# Refining a nanobody against a Pseudomonas DUF4440 protein

Target, a DUF4440 domain-containing protein from Pseudomonas: MQSGEPQQVAALYSDDAILLPTLSSKPRLTAESRIDYFKGFLSKQPSGVLNTYHVTQGCNMVNLSGLYTFTFARTGEKVPARYSFTYRLDAGHWLIHSHHSSLLPGS

Starting nanobody binder: QVQLVESGGGLVQPGGSLRLSCAASRSISSVYPMGWYRQAPGKERESVASHGIAGLTYYADSVKGRFTISRDNAKNTVYLQMNSLKPEDTAVYYCTTHGVVDFARSWGQGTQVTVSS

Structure prediction before any mutation:
């Protein structure tokens, strides 16, 4: 399985997932739109660190919110950001149903 | 990247038990889901059990009541206790995880479980 392919990253999201990415003003509401976003994102050779997290549990959903930082190896740029993920259990798979990410103020 | 190494597979008689272990090569945040999939010859890989965020667990209907997933975050290890094994449990069992900042699912190499008399 080839790591870092846009299709493989998008497959971590449910078919009806909502991605509100830090680096695009466009909401990504379809698998095609999410693949398009990740094509650009992955070309920068990102790596991420989960700085903090807060967990809220529902029945078949979990919200994970906090701070993370992306570093892009190609440019050396660091992007500290806030996130909110909602994972949903879909037919035995924990998939991302909602992902909101925004720049950390003052960064 | 995290490397995942499964162990504990083997040959066991119907009704027997095995305990699978999956050790991660480095510390993984306790909020990242970890789980087990299996693949029998000629079949698609299927989800067996998962230990998700906040400890919420999932089990496939075919293994409920017989398999138990547990996690030791201090050892970066997830376990699958398999009891009352049946021939249909025969498969390669794979450990997997993905984190919120990982860009693909990480998979182990797999461990063979064979249930046969």
């Amino acid at each position: 399985m080839q790591s870092g392919e846009p299709q493989q990253v998008a497959a971590l999201y449910s078919d009806d997932a909502i991605l509100l990415p830090t680096l695009s003003s466009k909401p990504r509401l379809t698998a095609e739109s999410r693949i398009d976003y990740f094509k650009g994102f992955l070309s920068k050779q990102p790596s991420g660190v989960l700085n903090t997290y807060h967990v809220t549990q529902g029945c078949n959903m979990v919200n994970l919110s906090g701070l993370y930082t992306f570093t892009f190896a190609r440019t050396g740029e660091k992007v500290p950001a806030r996130y909110s993920f909602t994972y949903r259990l879909d037919a035995g798979h924990w998939l991302i149903h909602s992902h909101h990410s925004s720049l950390l103020p003052g960064s | 990247q995290v490397q995942l190494v499964e162990s504990g597979g083997g040959l066991v008689q119907p009704g027997g038990s095995l305990r699978l272990s999956c050790a991660a090569s480095r510390s993984i945040s306790s909020v990242y889901p970890m789980g087990w999939y299996r693949q029998a010859p000629g079949k698609e890989r299927e989800s067996v059990a998962s230990h998700g965020i906040a400890g919420l667990t999932y089990y496939a209907d075919s293994v409920k009541g017989r398999f138990t997933i547990s996690r030791d975050n201090a050892k970066n290890t997830v376990y699958l206790q398999m009891n009352s094994l049946k021939p249909e449990d025969t498969a390669v069992y794979y450990c997997t995880t993905h984190g919120v900042v990982d860009f693909a699912r990480s998979w182990g190499q797999g461990t063979q479980v064979t249930v046969s008399s």

The site is a largely hydrophobic surface of strands flanked by helices. The binder's CDR3 loop reaches from target Leu12 and Tyr87 across to Phe41 and Phe70, and CDR1 meets target Tyr53 and Leu64. CDR2 and the framework cover the area around target Gln57, His93 and Trp94.

All structures here, and all verdicts on whether binding strengthens, weakens or holds, are computed rather than measured. Each round makes substitutions in the best design so far.

## Round 1: Val100Gly/Val101Thr

In CDR3, Val100 rests on target Leu50, Leu64 and Phe85, and Val101 on target Gly48, Leu50 and Tyr68. The pair is predicted to be deleterious. No reliable binding pose emerges, perhaps because both substitutions remove nonpolar surface from a hydrophobic patch.

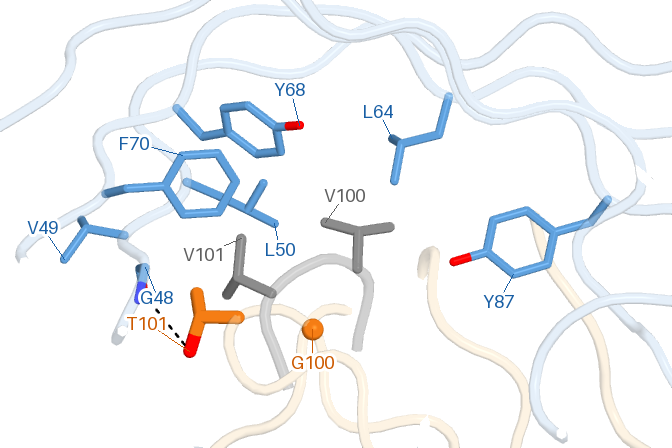
Val100Gly/Val101Thr near target Leu50, Leu64 and Tyr68, with old side chains gray, new ones orange and target residues blue. Here and below, any dashes link polar atoms that lie close in one sampled model; a bond that most other predictions lack is treated as absent in the text.

## Round 2: Val31Thr/Leu56Phe

Val31 in CDR1 touches target Tyr53 and Leu64, while Leu56 in CDR2 touches target Gln57 and Trp94. The calculation disfavors the variant and cannot place it confidently. Either the added hydroxyl or the bulkier ring could be responsible.

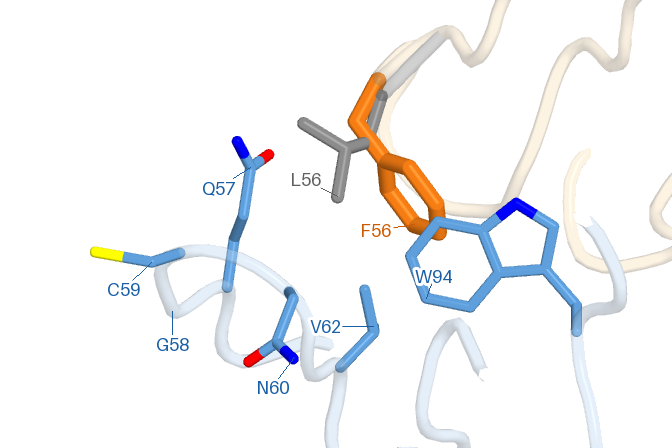
Leu56Phe, overlaid on the earlier pose, near target Gln57 and Trp94.

## Round 3: His98Phe/Val100Gln

His98 in CDR3 lies against target Leu12 and Tyr87, and Val100 covers the patch around target Leu64. This combination is disfavored, and its pose is uncertain. Burying glutamine's polar amide may be costly, though the phenylalanine could also contribute.

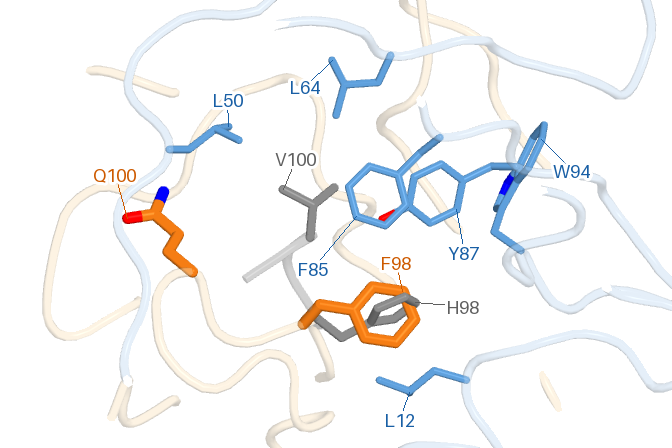
His98Phe/Val100Gln, overlaid on the earlier pose, near target Leu12, Leu64 and Tyr87.

## Round 4: Tyr58Thr/Asp102Met

Tyr58 in CDR2 covers target Leu89 and Gly92, whereas Asp102 in CDR3 only grazes target Leu12. The substitutions are predicted to be deleterious. There is no dependable pose to inspect, but losing the tyrosine ring's packing is a plausible cause.

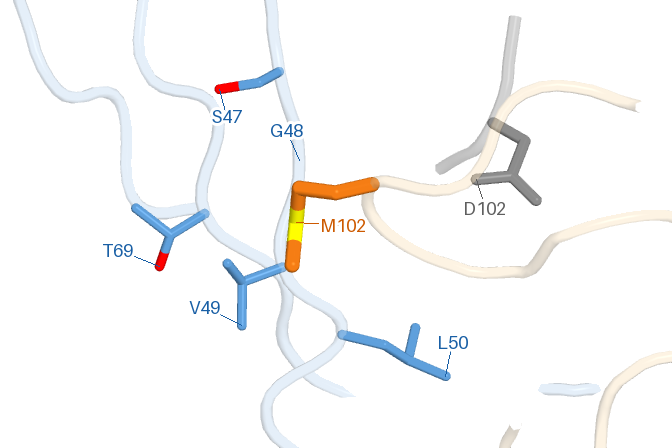
Asp102Met, overlaid on the earlier pose, with target Ser47, Val49 and Leu50.

## Round 5: Ser50Gly/Leu56Asn

Both CDR2 residues meet target Trp94, Ser50 by a hydrogen bond and Leu56 by packing. The pair is disfavored by the calculation, with no convincing pose. Glycine lacks the hydroxyl and asparagine is polar, so both interactions may suffer.

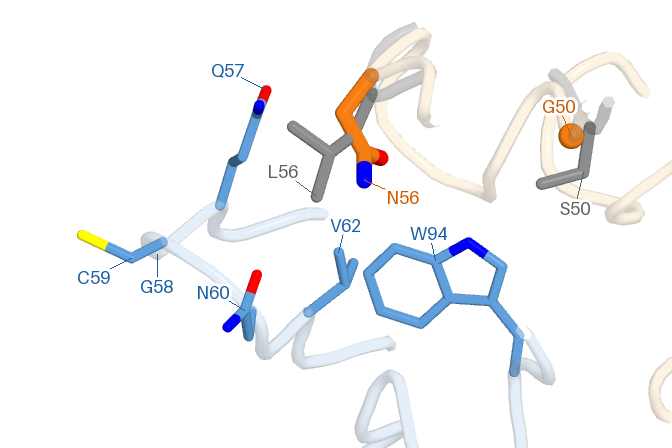
Ser50Gly/Leu56Asn near target Gln57, Val62 and Trp94.

## Round 6: Leu56Val/Val101Ser

Leu56 leans on target Gln57 and Trp94, and Val101 on target Gly48, Leu50 and Tyr68. The predicted effect is deleterious, and the binder's placement is unresolved. Shortening both side chains probably sacrifices hydrophobic contact.

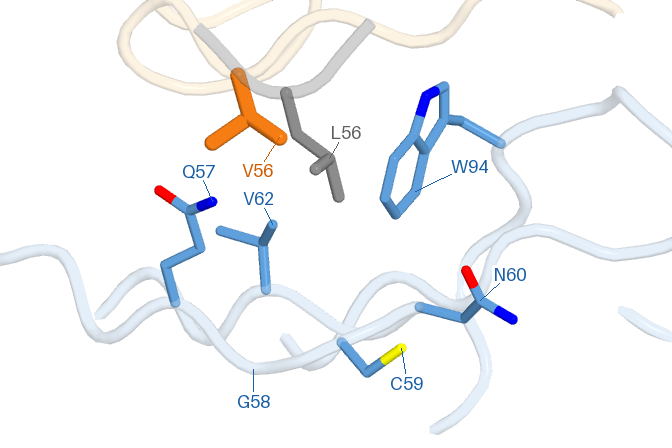
Leu56Val near target Gln57, Val62 and Trp94.

## Round 7: Ser50Phe/Phe103Glu

Ser50 hydrogen-bonds to target Trp94, and Phe103 in CDR3 nestles among target Phe41, Leu42, Pro46 and Phe70. The calculation disfavors the pair and finds no trustworthy pose, so the starting design still stands. A charge in an oily pocket and a ring replacing a small hydroxyl are both likely liabilities.

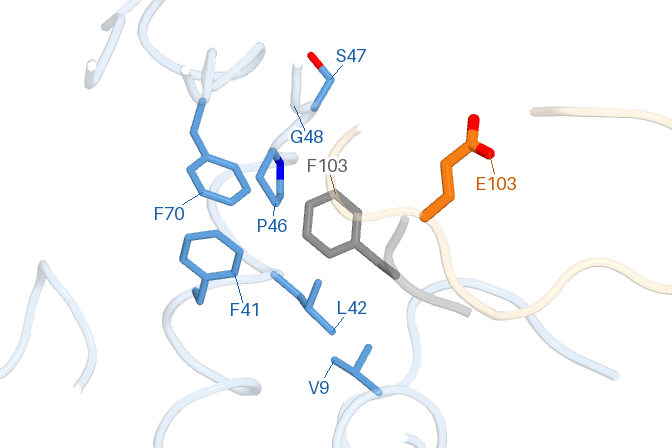
Phe103Glu, overlaid on the earlier pose, near target Phe41, Leu42 and Phe70.

## Round 8: Ala54Gly/Val100Pro

Ala54 in CDR2 contacts target Gln57, and Val100 contacts target Leu50, Leu64 and Phe85. The pair is predicted to be beneficial and is carried forward.

Pro100 keeps the same partners, Gly54 only brushes target Val55 and Gln57, and binder Val101 gains target Phe70. Proline restricts the backbone and may steady CDR3 while staying nonpolar, though its effect cannot be separated from glycine's.

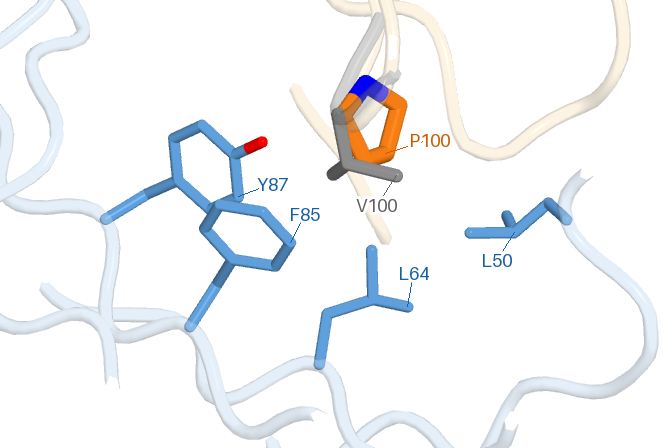
Val100Pro near target Leu50, Leu64 and Phe85.

## Round 9: Val31Asn/Val101Ile

In the best design so far, Val31 touches target Leu50, Tyr53 and Leu64, and Val101 touches target Gly48, Tyr68 and Phe70. This variant is disfavored. Ile101 packs against target Gly48, Val49, Leu50 and Tyr68, but Asn31 makes only glancing contacts, suggesting that a polar residue suits position 31 poorly.

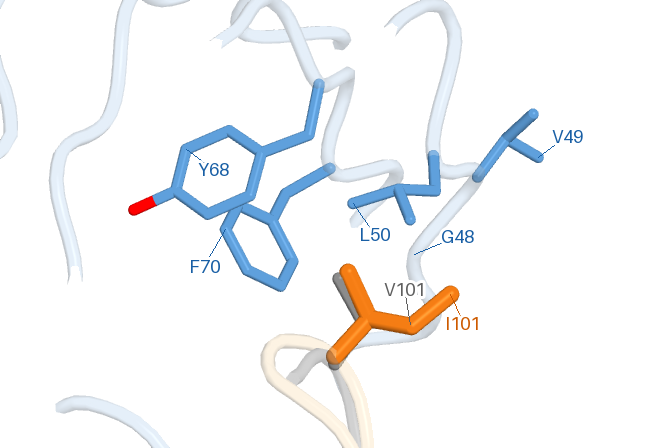
Val101Ile near target Gly48, Leu50 and Tyr68.

## Round 10: Pro33Ile/Asp102Gln

Pro33 in CDR1 has no consistent target contact, and Asp102 skims target Leu12. The calculation favors the pair, and both are kept.

Ile33 now reaches target Tyr87 and Trp94, while Gln102 stays peripheral. Binder His98 packs against target Trp94 and hydrogen-bonds to its backbone, although binder Val101 loses target Phe70. Fuller packing around the tryptophan is a likely explanation, but removing a charge could also matter.

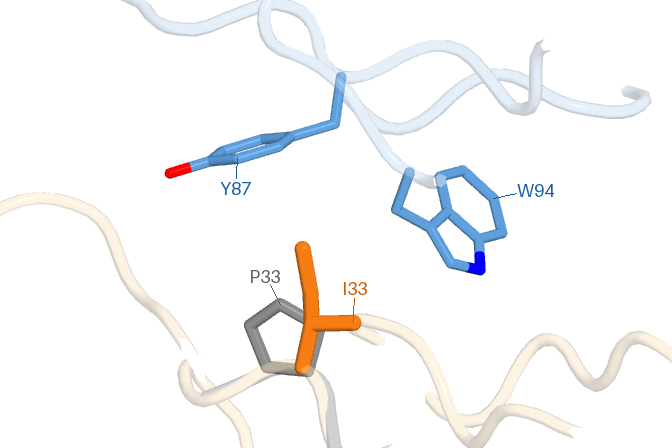
Pro33Ile near target Tyr87 and Trp94.

## Round 11: Gly99Ala/Pro100Ala

Gly99 in CDR3 grazes target Tyr87, and Pro100 sits on target Leu50, Leu64 and Phe85. The change is predicted to be roughly neutral and is not adopted.

Ala99 adds little, and Ala100 loses target Leu64. Binder Arg105 replaces His98 in bonding to the target Trp94 backbone, and binder Phe103 gains target Val9. These gains and losses may cancel.

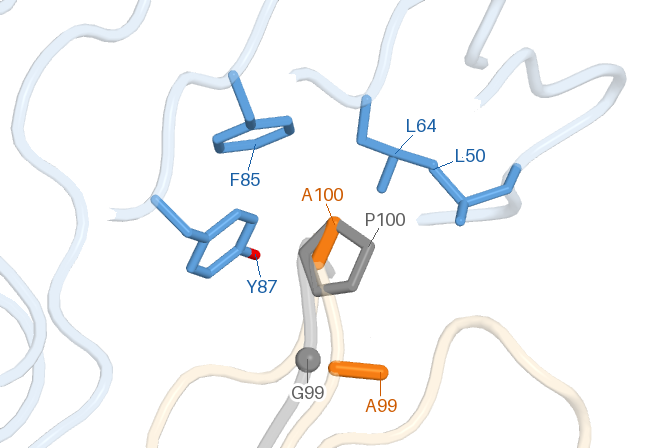
Gly99Ala/Pro100Ala near target Leu50, Phe85 and Tyr87.

## Round 12: Tyr32Asp/Ala104Gly

Tyr32 in CDR1 has no steady partner, and Ala104 in CDR3 lightly touches target helix residues Gln8 and Leu12. Predicted to be beneficial, both substitutions are carried forward.

Neither new residue engages the target firmly, so their own contacts do not explain the gain. Binder Leu56 adds target Val62 and binder Phe103 adds target Ser47, which may reflect a small resettling of the loops.

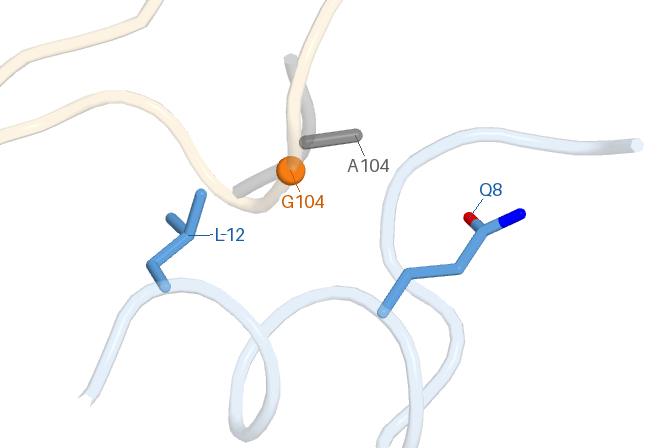
Ala104Gly near target Gln8 and Leu12.

## Round 13: Ile53Leu/Leu56Asn

Ile53 in CDR2 contacts target Val55, Val62, Leu64 and Tyr87, and Leu56 contacts target Gln57, Val62 and Trp94. The prediction is about neutral, and neither is kept.

Leu53 meets target Val62, Tyr87 and Trp94, Asn56 retains only target Gln57, and binder Ser50 loses its hydrogen bond. This region appears to tolerate some repacking, so asparagine alone may not explain round 5.

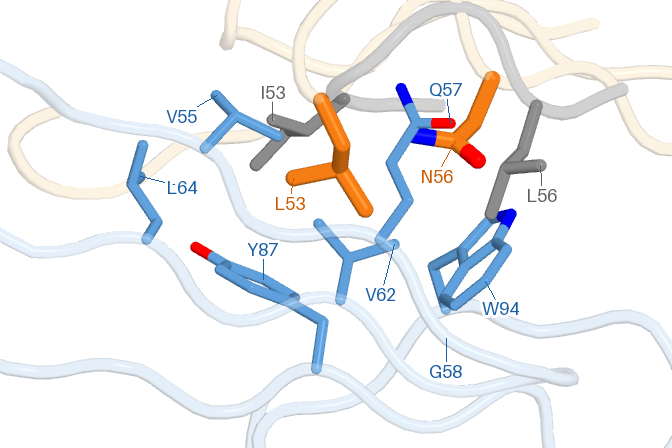
Ile53Leu/Leu56Asn near target Gln57, Val62, Tyr87 and Trp94.

## Round 14: Ser50Ala/Gly99Ile

Ser50 hydrogen-bonds to target Trp94, while Gly99 scarcely reaches target Tyr87. The pair is predicted to be strongly deleterious.

Ala50 cannot make serine's bond, and Ile99 gains no firm packing. Binder His98 shifts its hydrogen bond from the target Trp94 backbone to target Tyr87, with binder Arg105 taking its place. Since round 13 loses the serine bond at little apparent cost, bulk at position 99 may be distorting CDR3, though neither substitution is tested alone.

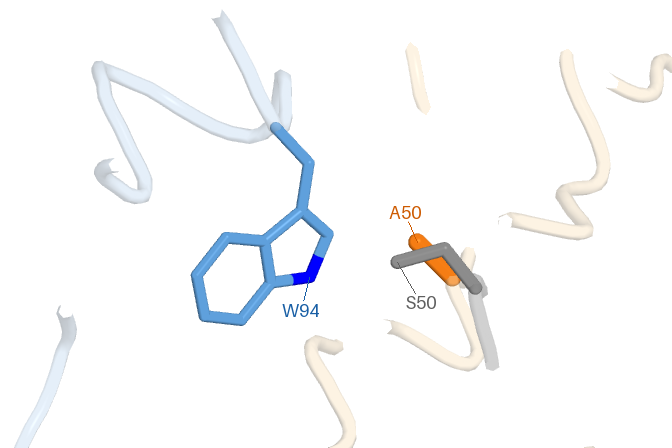
Ser50Ala near target Trp94.

## Round 15: Ile33Met/Val101Ala

Ile33 lies against target Tyr87 and Trp94, and Val101 against target Gly48, Leu50 and Tyr68. The calculation disfavors this variant. Met33 merely brushes target Trp94, and Ala101 no longer reaches target Tyr68. The branched side chains probably fit these aromatic surfaces better.

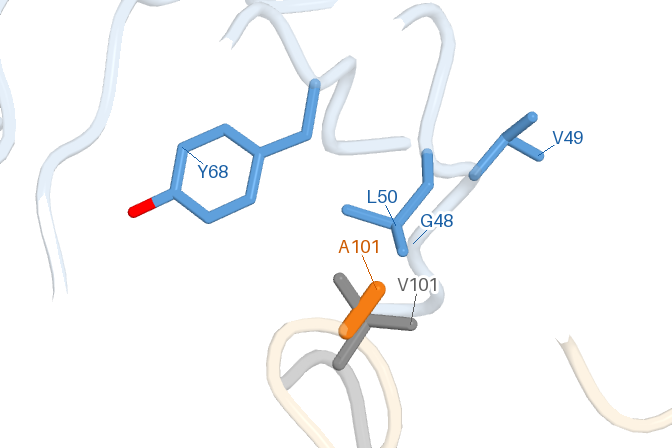
Val101Ala near target Gly48, Leu50 and Tyr68.

## Round 16: Tyr58His/Gly104Leu

Tyr58 covers target Leu89 and Gly92, and Gly104 skims target Gln8, Val9 and Leu12. Together the substitutions are predicted to be deleterious.

Leu104 packs against target Glu5, Gln8 and Val9, but His58 loses target Gly92. Binder Leu56 and Phe103 also lose target Val62 and Leu42, respectively. The new helix contacts may come at the expense of more useful ones.

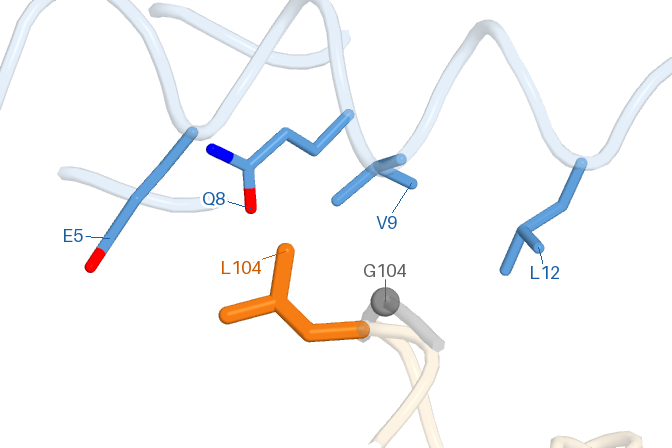
Gly104Leu near target Glu5, Gln8 and Val9.

## Round 17: Pro100Ile/Gln102Asp

Pro100 rests on target Leu50, Leu64 and Phe85, while Gln102 grazes target Leu12. The pair is disfavored by the calculation.

Ile100 adds target Tyr87, but binder Val31 and Ile53 lose some packing, and binder His98 loses its bond to the target backbone. Isoleucine may crowd its neighbors, or the restored charge may be unfavorable.

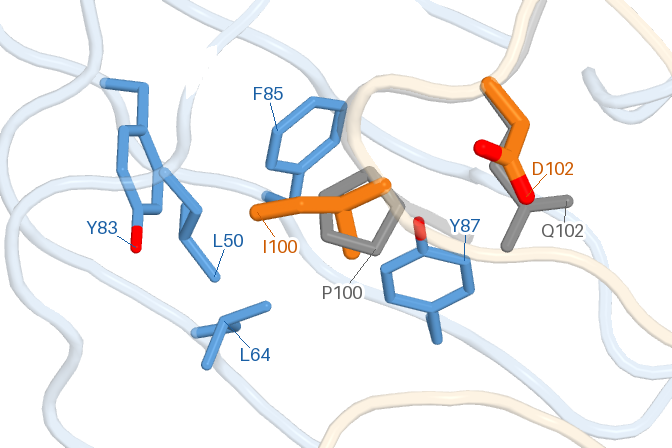
Pro100Ile/Gln102Asp with target Leu50, Leu64, Phe85 and Tyr87.

## The resulting design

The best design overall comes from round 12: QVQLVESGGGLVQPGGSLRLSCAASRSISSVDIMGWYRQAPGKERESVASHGIGGLTYYADSVKGRFTISRDNAKNTVYLQMNSLKPEDTAVYYCTTHGPVQFGRSWGQGTQVTVSS

It carries Tyr32Asp/Pro33Ile/Ala54Gly/Val100Pro/Asp102Gln/Ala104Gly. The calculation strongly favors it over the start and models its interface confidently.

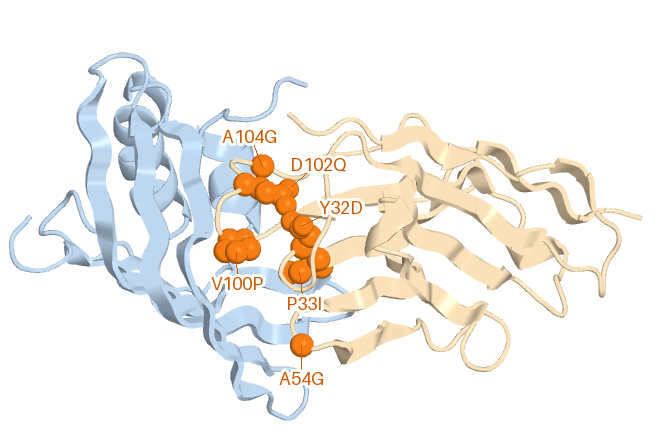
The final complex, with the target pale blue, the binder pale orange and side chains that differ from the start as orange spheres.

## What this target wants from a binder

The predictions favor nonpolar side chains of moderate size over the target's strands: binder Val31, Ile33, Ile53 and Val101, with compact proline or alanine at 100. The best design also retains aromatic Phe103 in the pocket by target Phe41 and Phe70, and Tyr58 over target Leu89 and Gly92.

Its polar contacts have specific partners. Binder Ser30, Tyr37 and Ser50 hydrogen-bond to target Tyr53, His93 and Trp94, respectively, while binder Ser47 and His98 bond to the backbone of target Gly92 and Trp94.

The predictions argue against polar or charged residues at binder positions 31, 100, 101 and 103, and against bulk at 99 and 104, even when it adds contacts. Because every substitution is tested in a pair, these preferences for single positions remain inferences.